Substitution trials on a minibinder for a Kutzneria protein

The target is a pyridoxamine 5'-phosphate oxidase N-terminal domain-containing protein from Kutzneria.

Target sequence: MDLPEQAARRLAEERFLWLTTITASGAPAPTPVWFVPQGADLVVYSEPNARKIANIERQPLVSAHFNADPEGHEIVVLHCRAQVERGVSVAAHTEYLAKYREGLAALGQTVEQADQLYTVRLRLTPRRVWLGPEAPAG

Starting binder sequence: SEYEFINAIDLSPKSVMVIVDNTKEKYGKEAAKKRLKELAEAFLYQQGNDVDSEEEFEELKKEKEDLLKEFED

Structure prediction before any mutation:
């Protein structure tokens, strides 16, 4: 799916997004996640025991959205199908490290440590995009 | 930078202790204790957002307490 330019811009510029998965009881669970675009997908790296992984394996239809501005402009919601990829290397993902190496350092983790911790990749493939109005141009 | 939203990357007992151990080595035991308290709270906050019941939330509180005890003198 080719994303509209507004959505593609937010994916390139934003530092985190809200990933909503569905719990076993059927409740929505929105969580903030680090992410990068990869081709037509978004990818998130996760620890293997994170609850969102179990949620996705049970219900792979998820949403990803960004914060809007305070007046409700710049709404972007991606309705995605998620896949769980195990045995991956975050250290091999150059664009992810370029985006987040300062965040890892601020946490007090090395790239090598992150590679040993975040061994699951969640691949989000957008199926539908909802766009709100853009903020008024400066 | 700390503005990268610590709650936007997964926390677990394992990842918390990796960070705390690095802090201890670099900045000493008192800095590590302070960091552990911060991360244990962030862990509870992050994981509590995803639980289905009060029972599960109480289990998370227990995990937080266990993390804090793991570093006690």
């Amino acid at each position: 799916m080719d994303l509209p330019e507004q959505a593609a811009r937010r994916l390139a510029e934003e530092r985190f997004l809200w990933l909503t998965t569905i719990t076993a009881s059927g409740a929505p669970a929105p969580t903030p996640v680090w992410f990068v675009p990869q081709g037509a997908d978004l990818v998130v790296y996760s620890e293997p025991n994170a609850r969102k992984i179990a949620n996705i394996e049970r219900q792979p239809l998820v949403s990803a959205h960004f914060n809007a501005d305070p007046e409700g402009h710049e709404i972007v919601v991606l309705h995605c199908r998620a896949q769980v990829e195990r045995g991956v290397s975050v250290a091999a993902h150059t664009e992810y490290l370029a985006k987040y190496r300062e965040g890892l350092a601020a946490l007090g983790q090395t790239v090598e440590q992150a590679d040993q911790l975040y061994t699951v990749r969640l691949r989000l493939t957008p199926r539908r995009v909802w766009l709100g109005p853009e903020a008024p141009a400066g | 930078s700390e503005y990268e939203f610590i709650n936007a990357i997964d926390l677990s007992p394992k990842s918390v202790m990796v960070i705390v151990d690095n802090t201890k080595e670099k900045y000493g035991k008192e800095a590590a204790k302070k960091r552990l308290k911060e991360l244990a709270e962030a862990f509870l906050y992050q994981q509590g957002n995803d639980v289905d019941s009060e029972e599960e939330f109480e289990e998370l509180k227990k995990e937080k307490e266990d993390l804090l005890k793991e570093f006690e003198d």

All structures and effects on binding here are computational predictions rather than measurements.

The first mutant changes the binder from E to L at position 4, I to G at 9, Q to F at 47 and E to V at 56. The predicted effect on binding, against the starting design, is a large reduction. Binder E4 and E56 had formed salt bridges with target R15 and R51, while I9, in the loop after helix 1, rested on target W34 and Y118. Losing charge pairs and a hydrophobic side chain together may be too much. The mutant has no reliable placement, and the starting design remains the current lead.

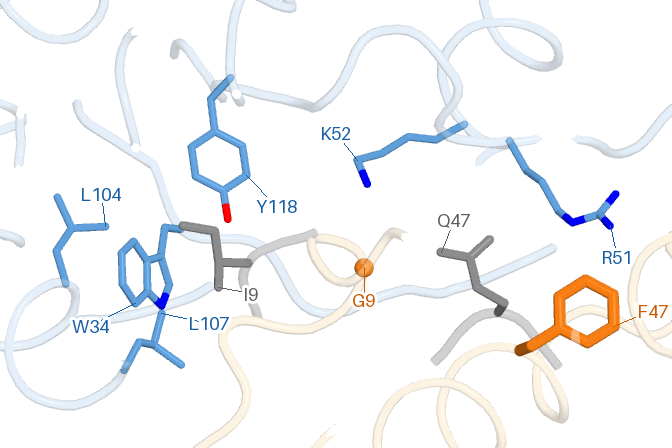
I to G at 9 and Q to F at 47, laid onto the earlier pose near target W34, Y118 and R51, with old side chains gray, new ones orange and target residues blue. These views use one predicted model apiece and draw its polar contacts as dashes; some don't hold up in repeat predictions, and the text doesn't count them.

The mutant with S to N at position 1 and K to Y at 14, set against the current lead, is a weaker predicted binder. Binder S1 had no stable contact, whereas K14 in helix 2 lay against target L117. An aromatic ring may fit there less well than lysine's flexible chain, but the new pose is too uncertain to tell.

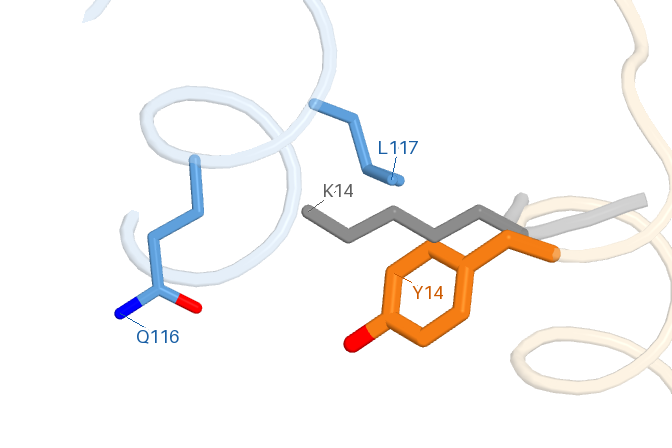
K to Y at 14, with target Q116 and L117.

After E to R at position 2, E to Q at 4, F to Y at 5 and D to E at 10, computed binding is about the same. Helix 1 trades charge pairs: binder R2 reaches target E102, while position 4 lets go of target R15. Binder Y5 leaves target F16 for W34 and G103 and hydrogen bonds to R15. The longer acid at 10 keeps its hydrogen bond to target S46 and salt bridge with K52. Gains and losses may cancel, and the lead stays.

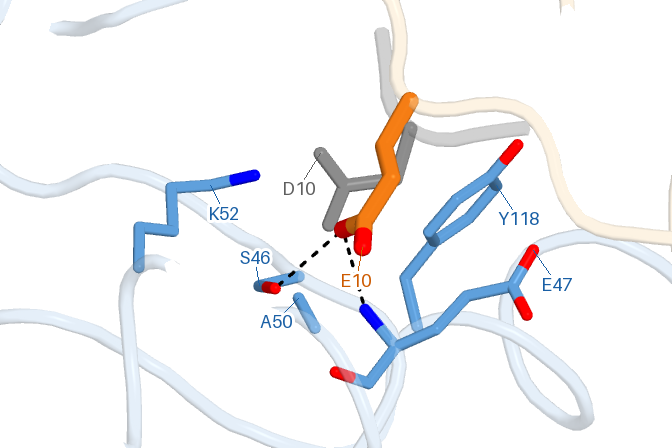
D to E at 10, with target S46, E47, A50, K52 and Y118.

Per the model, D to S at position 50 with E to Q at 59 probably enhances recognition of the target. Binder S50, ending helix 3, still lies against target R51, and its backbone now hydrogen bonds to N55. Binder Q47 gains a hydrogen bond to the target R51 backbone, while Q59 only grazes that residue and D10 loses some contacts. A small neutral side chain may let this helix settle closer, though neither substitution is isolated. This becomes the current lead.

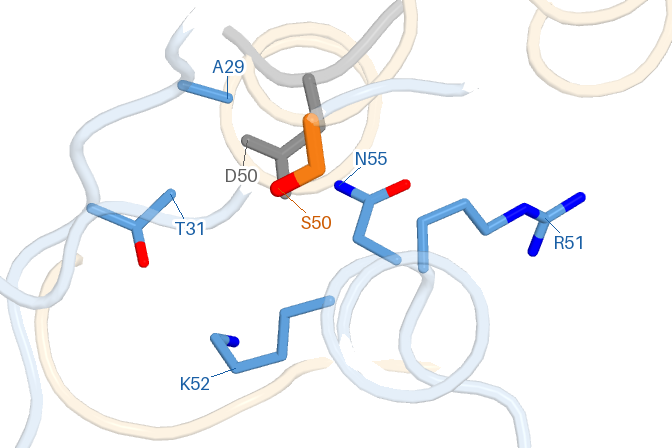
D to S at 50, with target T31, R51, K52 and N55.

The mutant with E to R at position 4, N to M at 7, L to M at 60 and E to K at 63 is expected to lose much affinity. Both charge reversals remove salt bridges, from binder E4 to target R15 and from binder E63 to target R51, and like charges may now repel. Binder M60 also covers target R51 less than leucine did, and M7 remains marginal at target P32. The lead is unchanged.

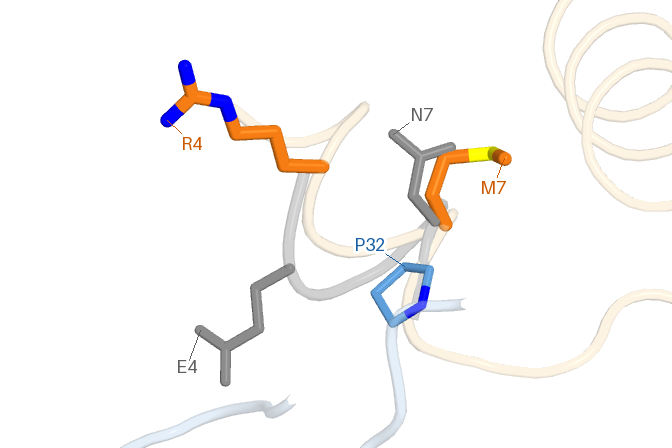
E to R at 4 and N to M at 7 near target P32, with the old binder laid onto the new pose.

Grafting V to K at position 18, R to I at 35, S to D at 50 and E to M at 63 onto the current lead greatly loosens its modelled grip. No dependable pose emerges. Binder V18 had nestled against target Q113 and L117, a poor place for a charge, and methionine cannot replace the salt bridge from binder E63 to target R51. Position 50 also reverts to its starting residue, so several causes are plausible.

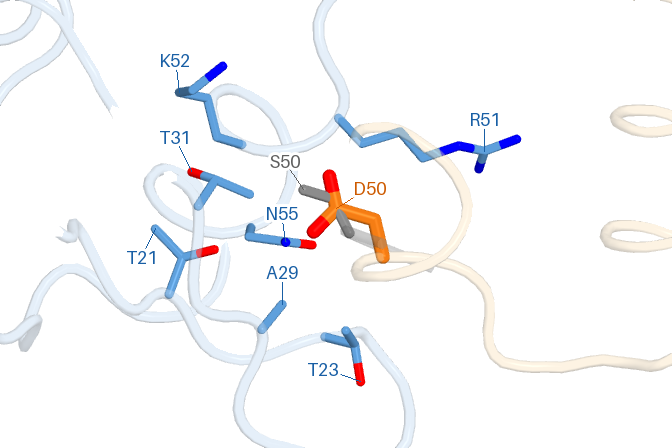
S to D at 50, with target T21, T31, R51 and N55.

The computed effect of K to E at position 37, Q to N at 47, S to Q at 50 and Q to E at 59 is roughly neutral. Binder Q50 reaches target T31 as well as R51, but the shorter N47 loses the hydrogen bond to the target R51 backbone, and binder L60 slips off that arginine. Positions 37 and 59 make no lasting contact. This looks like an even exchange, and the lead stays.

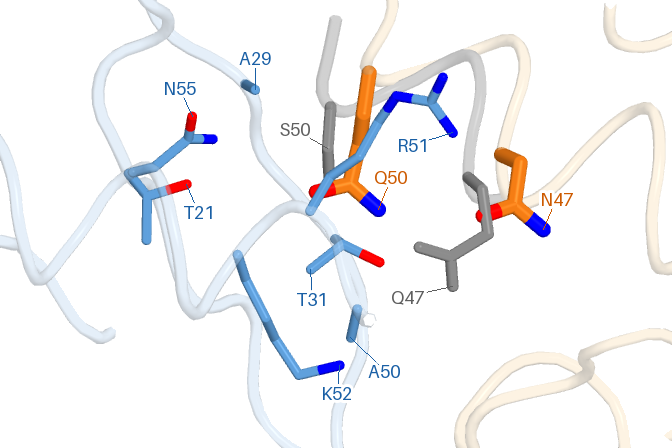
S to Q at 50 and Q to N at 47, with target T31, R51 and K52.

The mutant with D to E at position 10, N to Q at 22, Q to R at 47 and V to F at 51 is a far weaker predicted binder than the current lead, and its position on the target is unresolved. Binder N22 had hydrogen bonded to target Q113 and the G108 backbone, which a longer amide might overshoot. Binder R47 and F51 bring positive charge and bulk to positions that touched target R51. E10 was tolerated earlier, making it a less obvious cause.

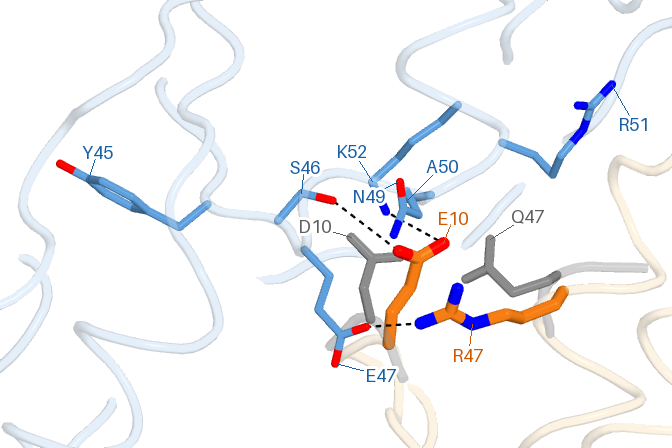
D to E at 10 and Q to R at 47, with target S46, E47, R51 and K52.

After F to P at position 5, S to M at 15, N to S at 49 and D to E at 52, modelled binding is much weaker. Binder S49 and E52 preserve hydrogen bonds to the target P30 backbone and to T23 and S25, and M15 adds contacts. Helix 1, however, shifts: binder P5 leaves target G103 and A106 for R15 and F16, A8 loses side-chain contact with target V33 and W34, and E4 approaches the like-charged target E102. Proline may be distorting this helix.

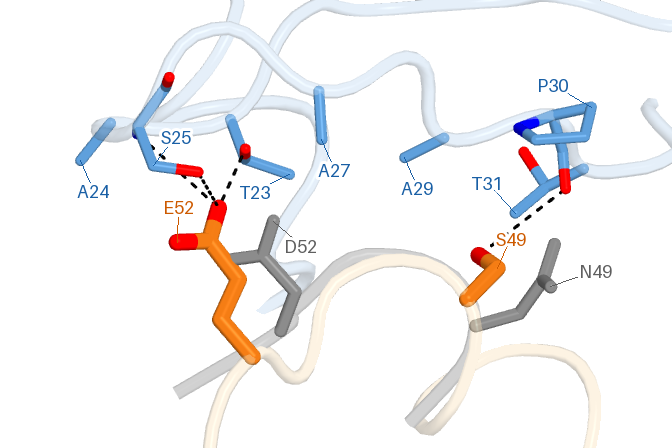
D to E at 52 and N to S at 49, with target T23, S25 and P30.

Per the model, A to R at position 8, I to T at 9, D to E at 10 and S to E at 15 probably impair recognition severely, leaving no trustworthy pose. Binder A8 had fitted against target P32, V33 and W34, its backbone hydrogen bonded to that of W34, and arginine probably lacks room there. Binder T9 and E15 also bring polarity to positions that faced target W34, Y118 and L117.

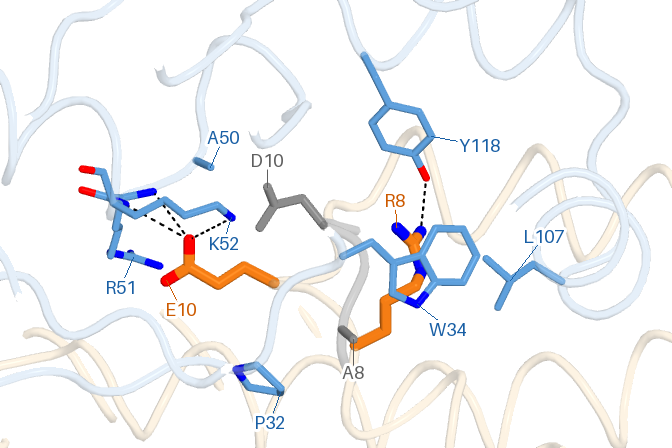
D to E at 10 and A to R at 8, with target P32, W34, K52 and Y118.

The mutant with F to Y at position 5 and I to M at 19 is predicted to lose affinity. Binder M19 touches target L107 and Q109 just as isoleucine did. Y5 keeps target G103 and exchanges A106 for W34, without the hydrogen bond to target R15 seen in the earlier Y5 mutant. An unpaired hydroxyl could be a cost, but the contacts do not clearly explain the drop.

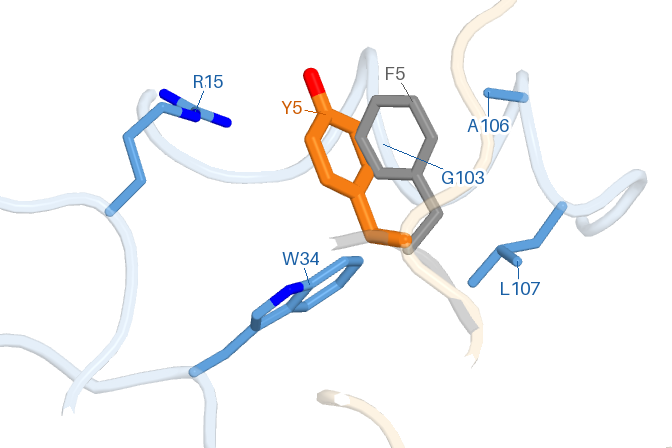
F to Y at 5, with target R15, W34, G103 and A106.

Grafting F to Y at position 5, S to H at 12, S to Q at 50 and D to L at 52 onto the current lead sharply loosens its predicted grip, and the complex cannot be placed with confidence. Leucine cannot make the side-chain hydrogen bonds that binder D52 offered target T23 and S25, and histidine may crowd target E47, the partner of binder S12. These are likelier causes than Y5 or Q50, each seen in a neutral mutant.

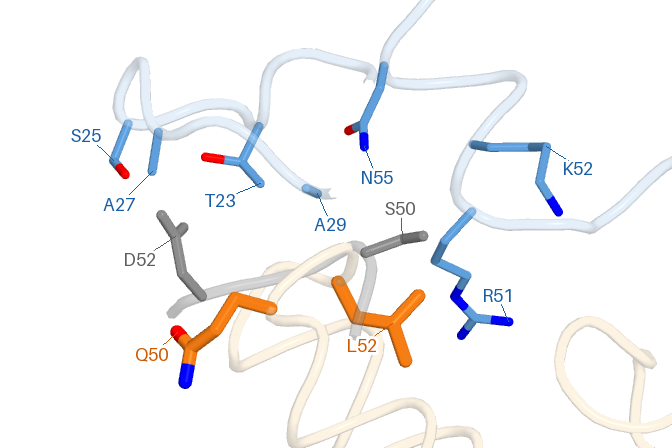
S to Q at 50 and D to L at 52, laid onto the earlier pose near target T23, S25 and R51.

The predicted effect of D to S at position 10, I to M at 19, S to Q at 50 and V to I at 51 is an improvement. Binder S10 gives up the salt bridge with target K52 but hydrogen bonds to S46 and the E47 backbone, perhaps more comfortably than an acid beside a glutamate. Binder Q50 now hydrogen bonds to target T21 and the A29 and P30 backbone, while binder N49 releases P30. M19 and I51 keep their predecessors' partners. Since Q50 and M19 have appeared without a gain, credit belongs to the combination, which becomes the current lead.

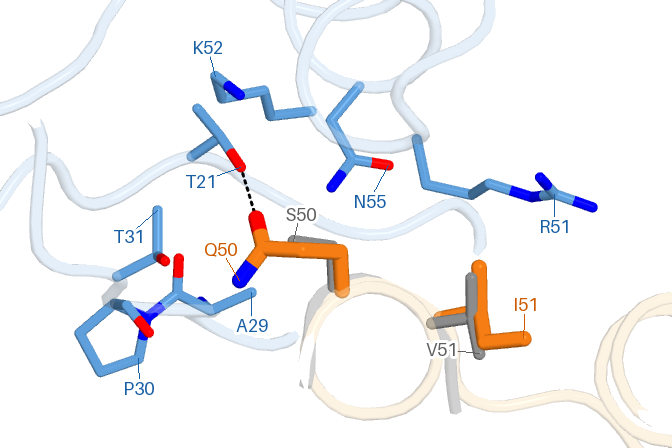
S to Q at 50 and V to I at 51, with target T21, A29, P30 and R51.

The mutant with E to Y at position 2 and I to Y at 9, set against the current lead, is a weaker computed binder. Binder Y2 finds no partner. Y9 retains target W34, L107 and Y118, adds L104 and hydrogen bonds to Q109, but binder S10 and Q50 lose hydrogen bonds to the target E47 and P30 backbone. The larger ring may displace its neighbours, so extra contacts need not mean a better fit.

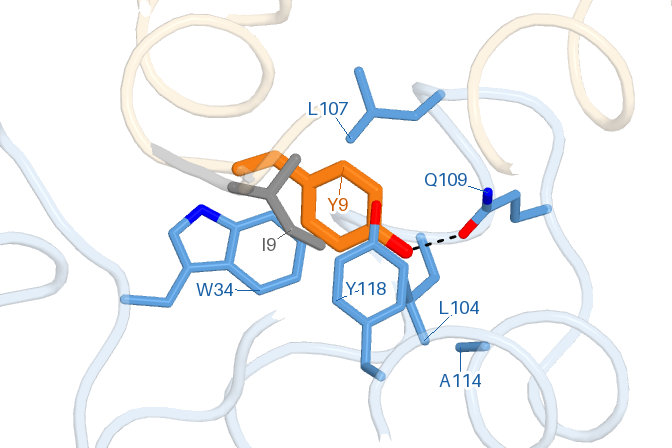
I to Y at 9, with target W34, L104, L107, Q109 and Y118.

After R to Y at position 35, Y to Q at 45, Q to N at 47 and Q to V at 59, predicted binding is stronger. Binder R35 in helix 3 had only brushed target L107, whereas Y35 lies against it and hydrogen bonds to its backbone, suiting both the ring and the hydroxyl. Binder N47 keeps the hydrogen bond to the target R51 backbone, and L60 returns to that arginine. Q45 and V59 make little or no contact. Y35 is a plausible but unisolated contributor, and all four substitutions enter the current lead.

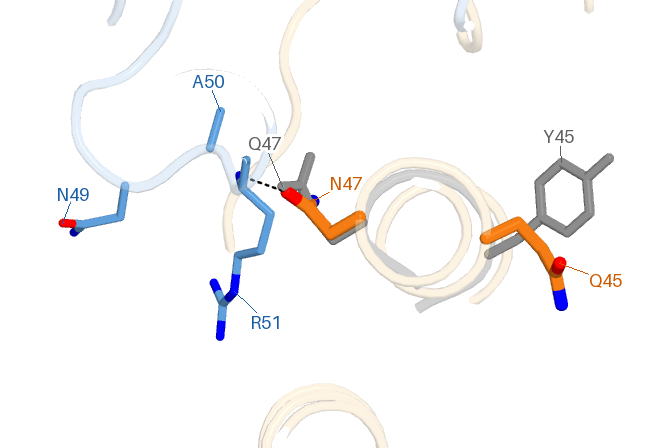
Q to N at 47 and Y to Q at 45, with target N49, A50 and R51.

Per the model, S to L at position 12, S to Y at 15, N to M at 47 and L to F at 60 probably impair recognition greatly. The binder serines had sat against target E47 and L117, where bigger side chains may not fit. M47 also removes an amide beside the target R51 backbone. With no credible pose, these causes cannot be separated.

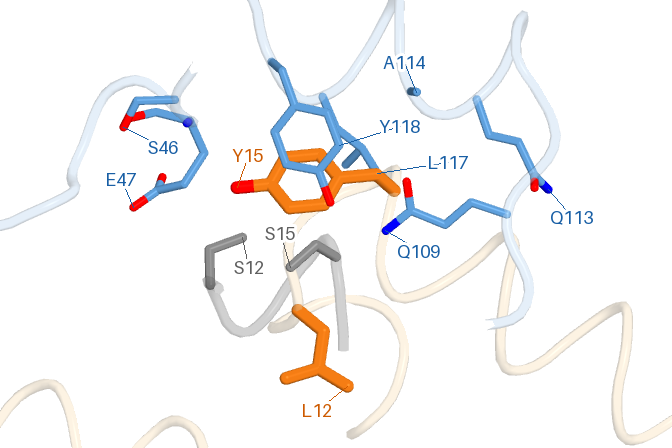
S to Y at 15 and S to L at 12, laid onto the earlier pose near target E47, L117 and Y118.

The mutant with F to V at position 5, I to V at 9, V to L at 18 and Y to A at 35 is expected to lose much affinity. Binder V5 keeps target L107 but loses W34, L18 loses target L117, and A35 no longer reaches the target. V9 keeps the same partners with a smaller side chain. Thinner hydrophobic coverage probably accounts for the decline, and the lead holds.

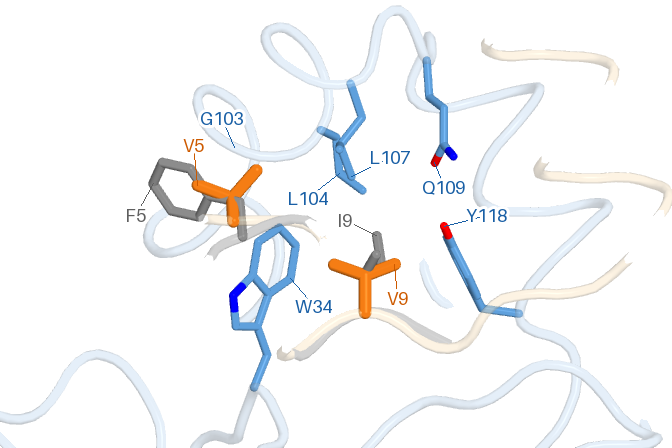
I to V at 9 and F to V at 5, with target W34, L107 and Y118.

The best design is therefore the lead that acquired Y35. It also carries S10, M19, Q45, N47, Q50, I51 and V59, and is predicted to bind far better than the start, with a confidently modelled interface.

Final binder sequence: SEYEFINAISLSPKSVMVMVDNTKEKYGKEAAKKYLKELAEAFLQQNGNQIDSEEEFEVLKKEKEDLLKEFED

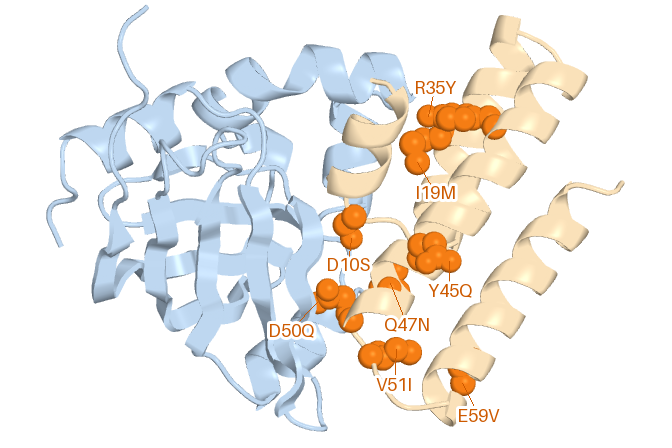
The final complex, with the target pale blue, the binder pale orange and side chains that differ from the start as orange spheres.

The predictions favor well-fitted hydrophobic cover over target W34, L107, L117 and Y118, supplied by binder F5, I9, V18, M19 and Y35. They favor small residues where the chains come close: binder A8 against the target strand at P32 to W34, and serines at 10, 12 and 15 near target S46, E47 and L117.

Around this core, the favored polar partners are binder N22 for target G108 and Q113, Q50 for target T21 and A29, and D52 for target T23 and S25. Target R51 is best served by an amide at binder 47, aliphatic residues at 51 and 60, and an acid at 63.

Because substitutions came in groups, the cautions are inferences. The predictions disfavor proline at binder 5, shrinking or enlarging I9, bulk at 8 and 12, a hydrophobic residue at 52, and positive charge facing target R51.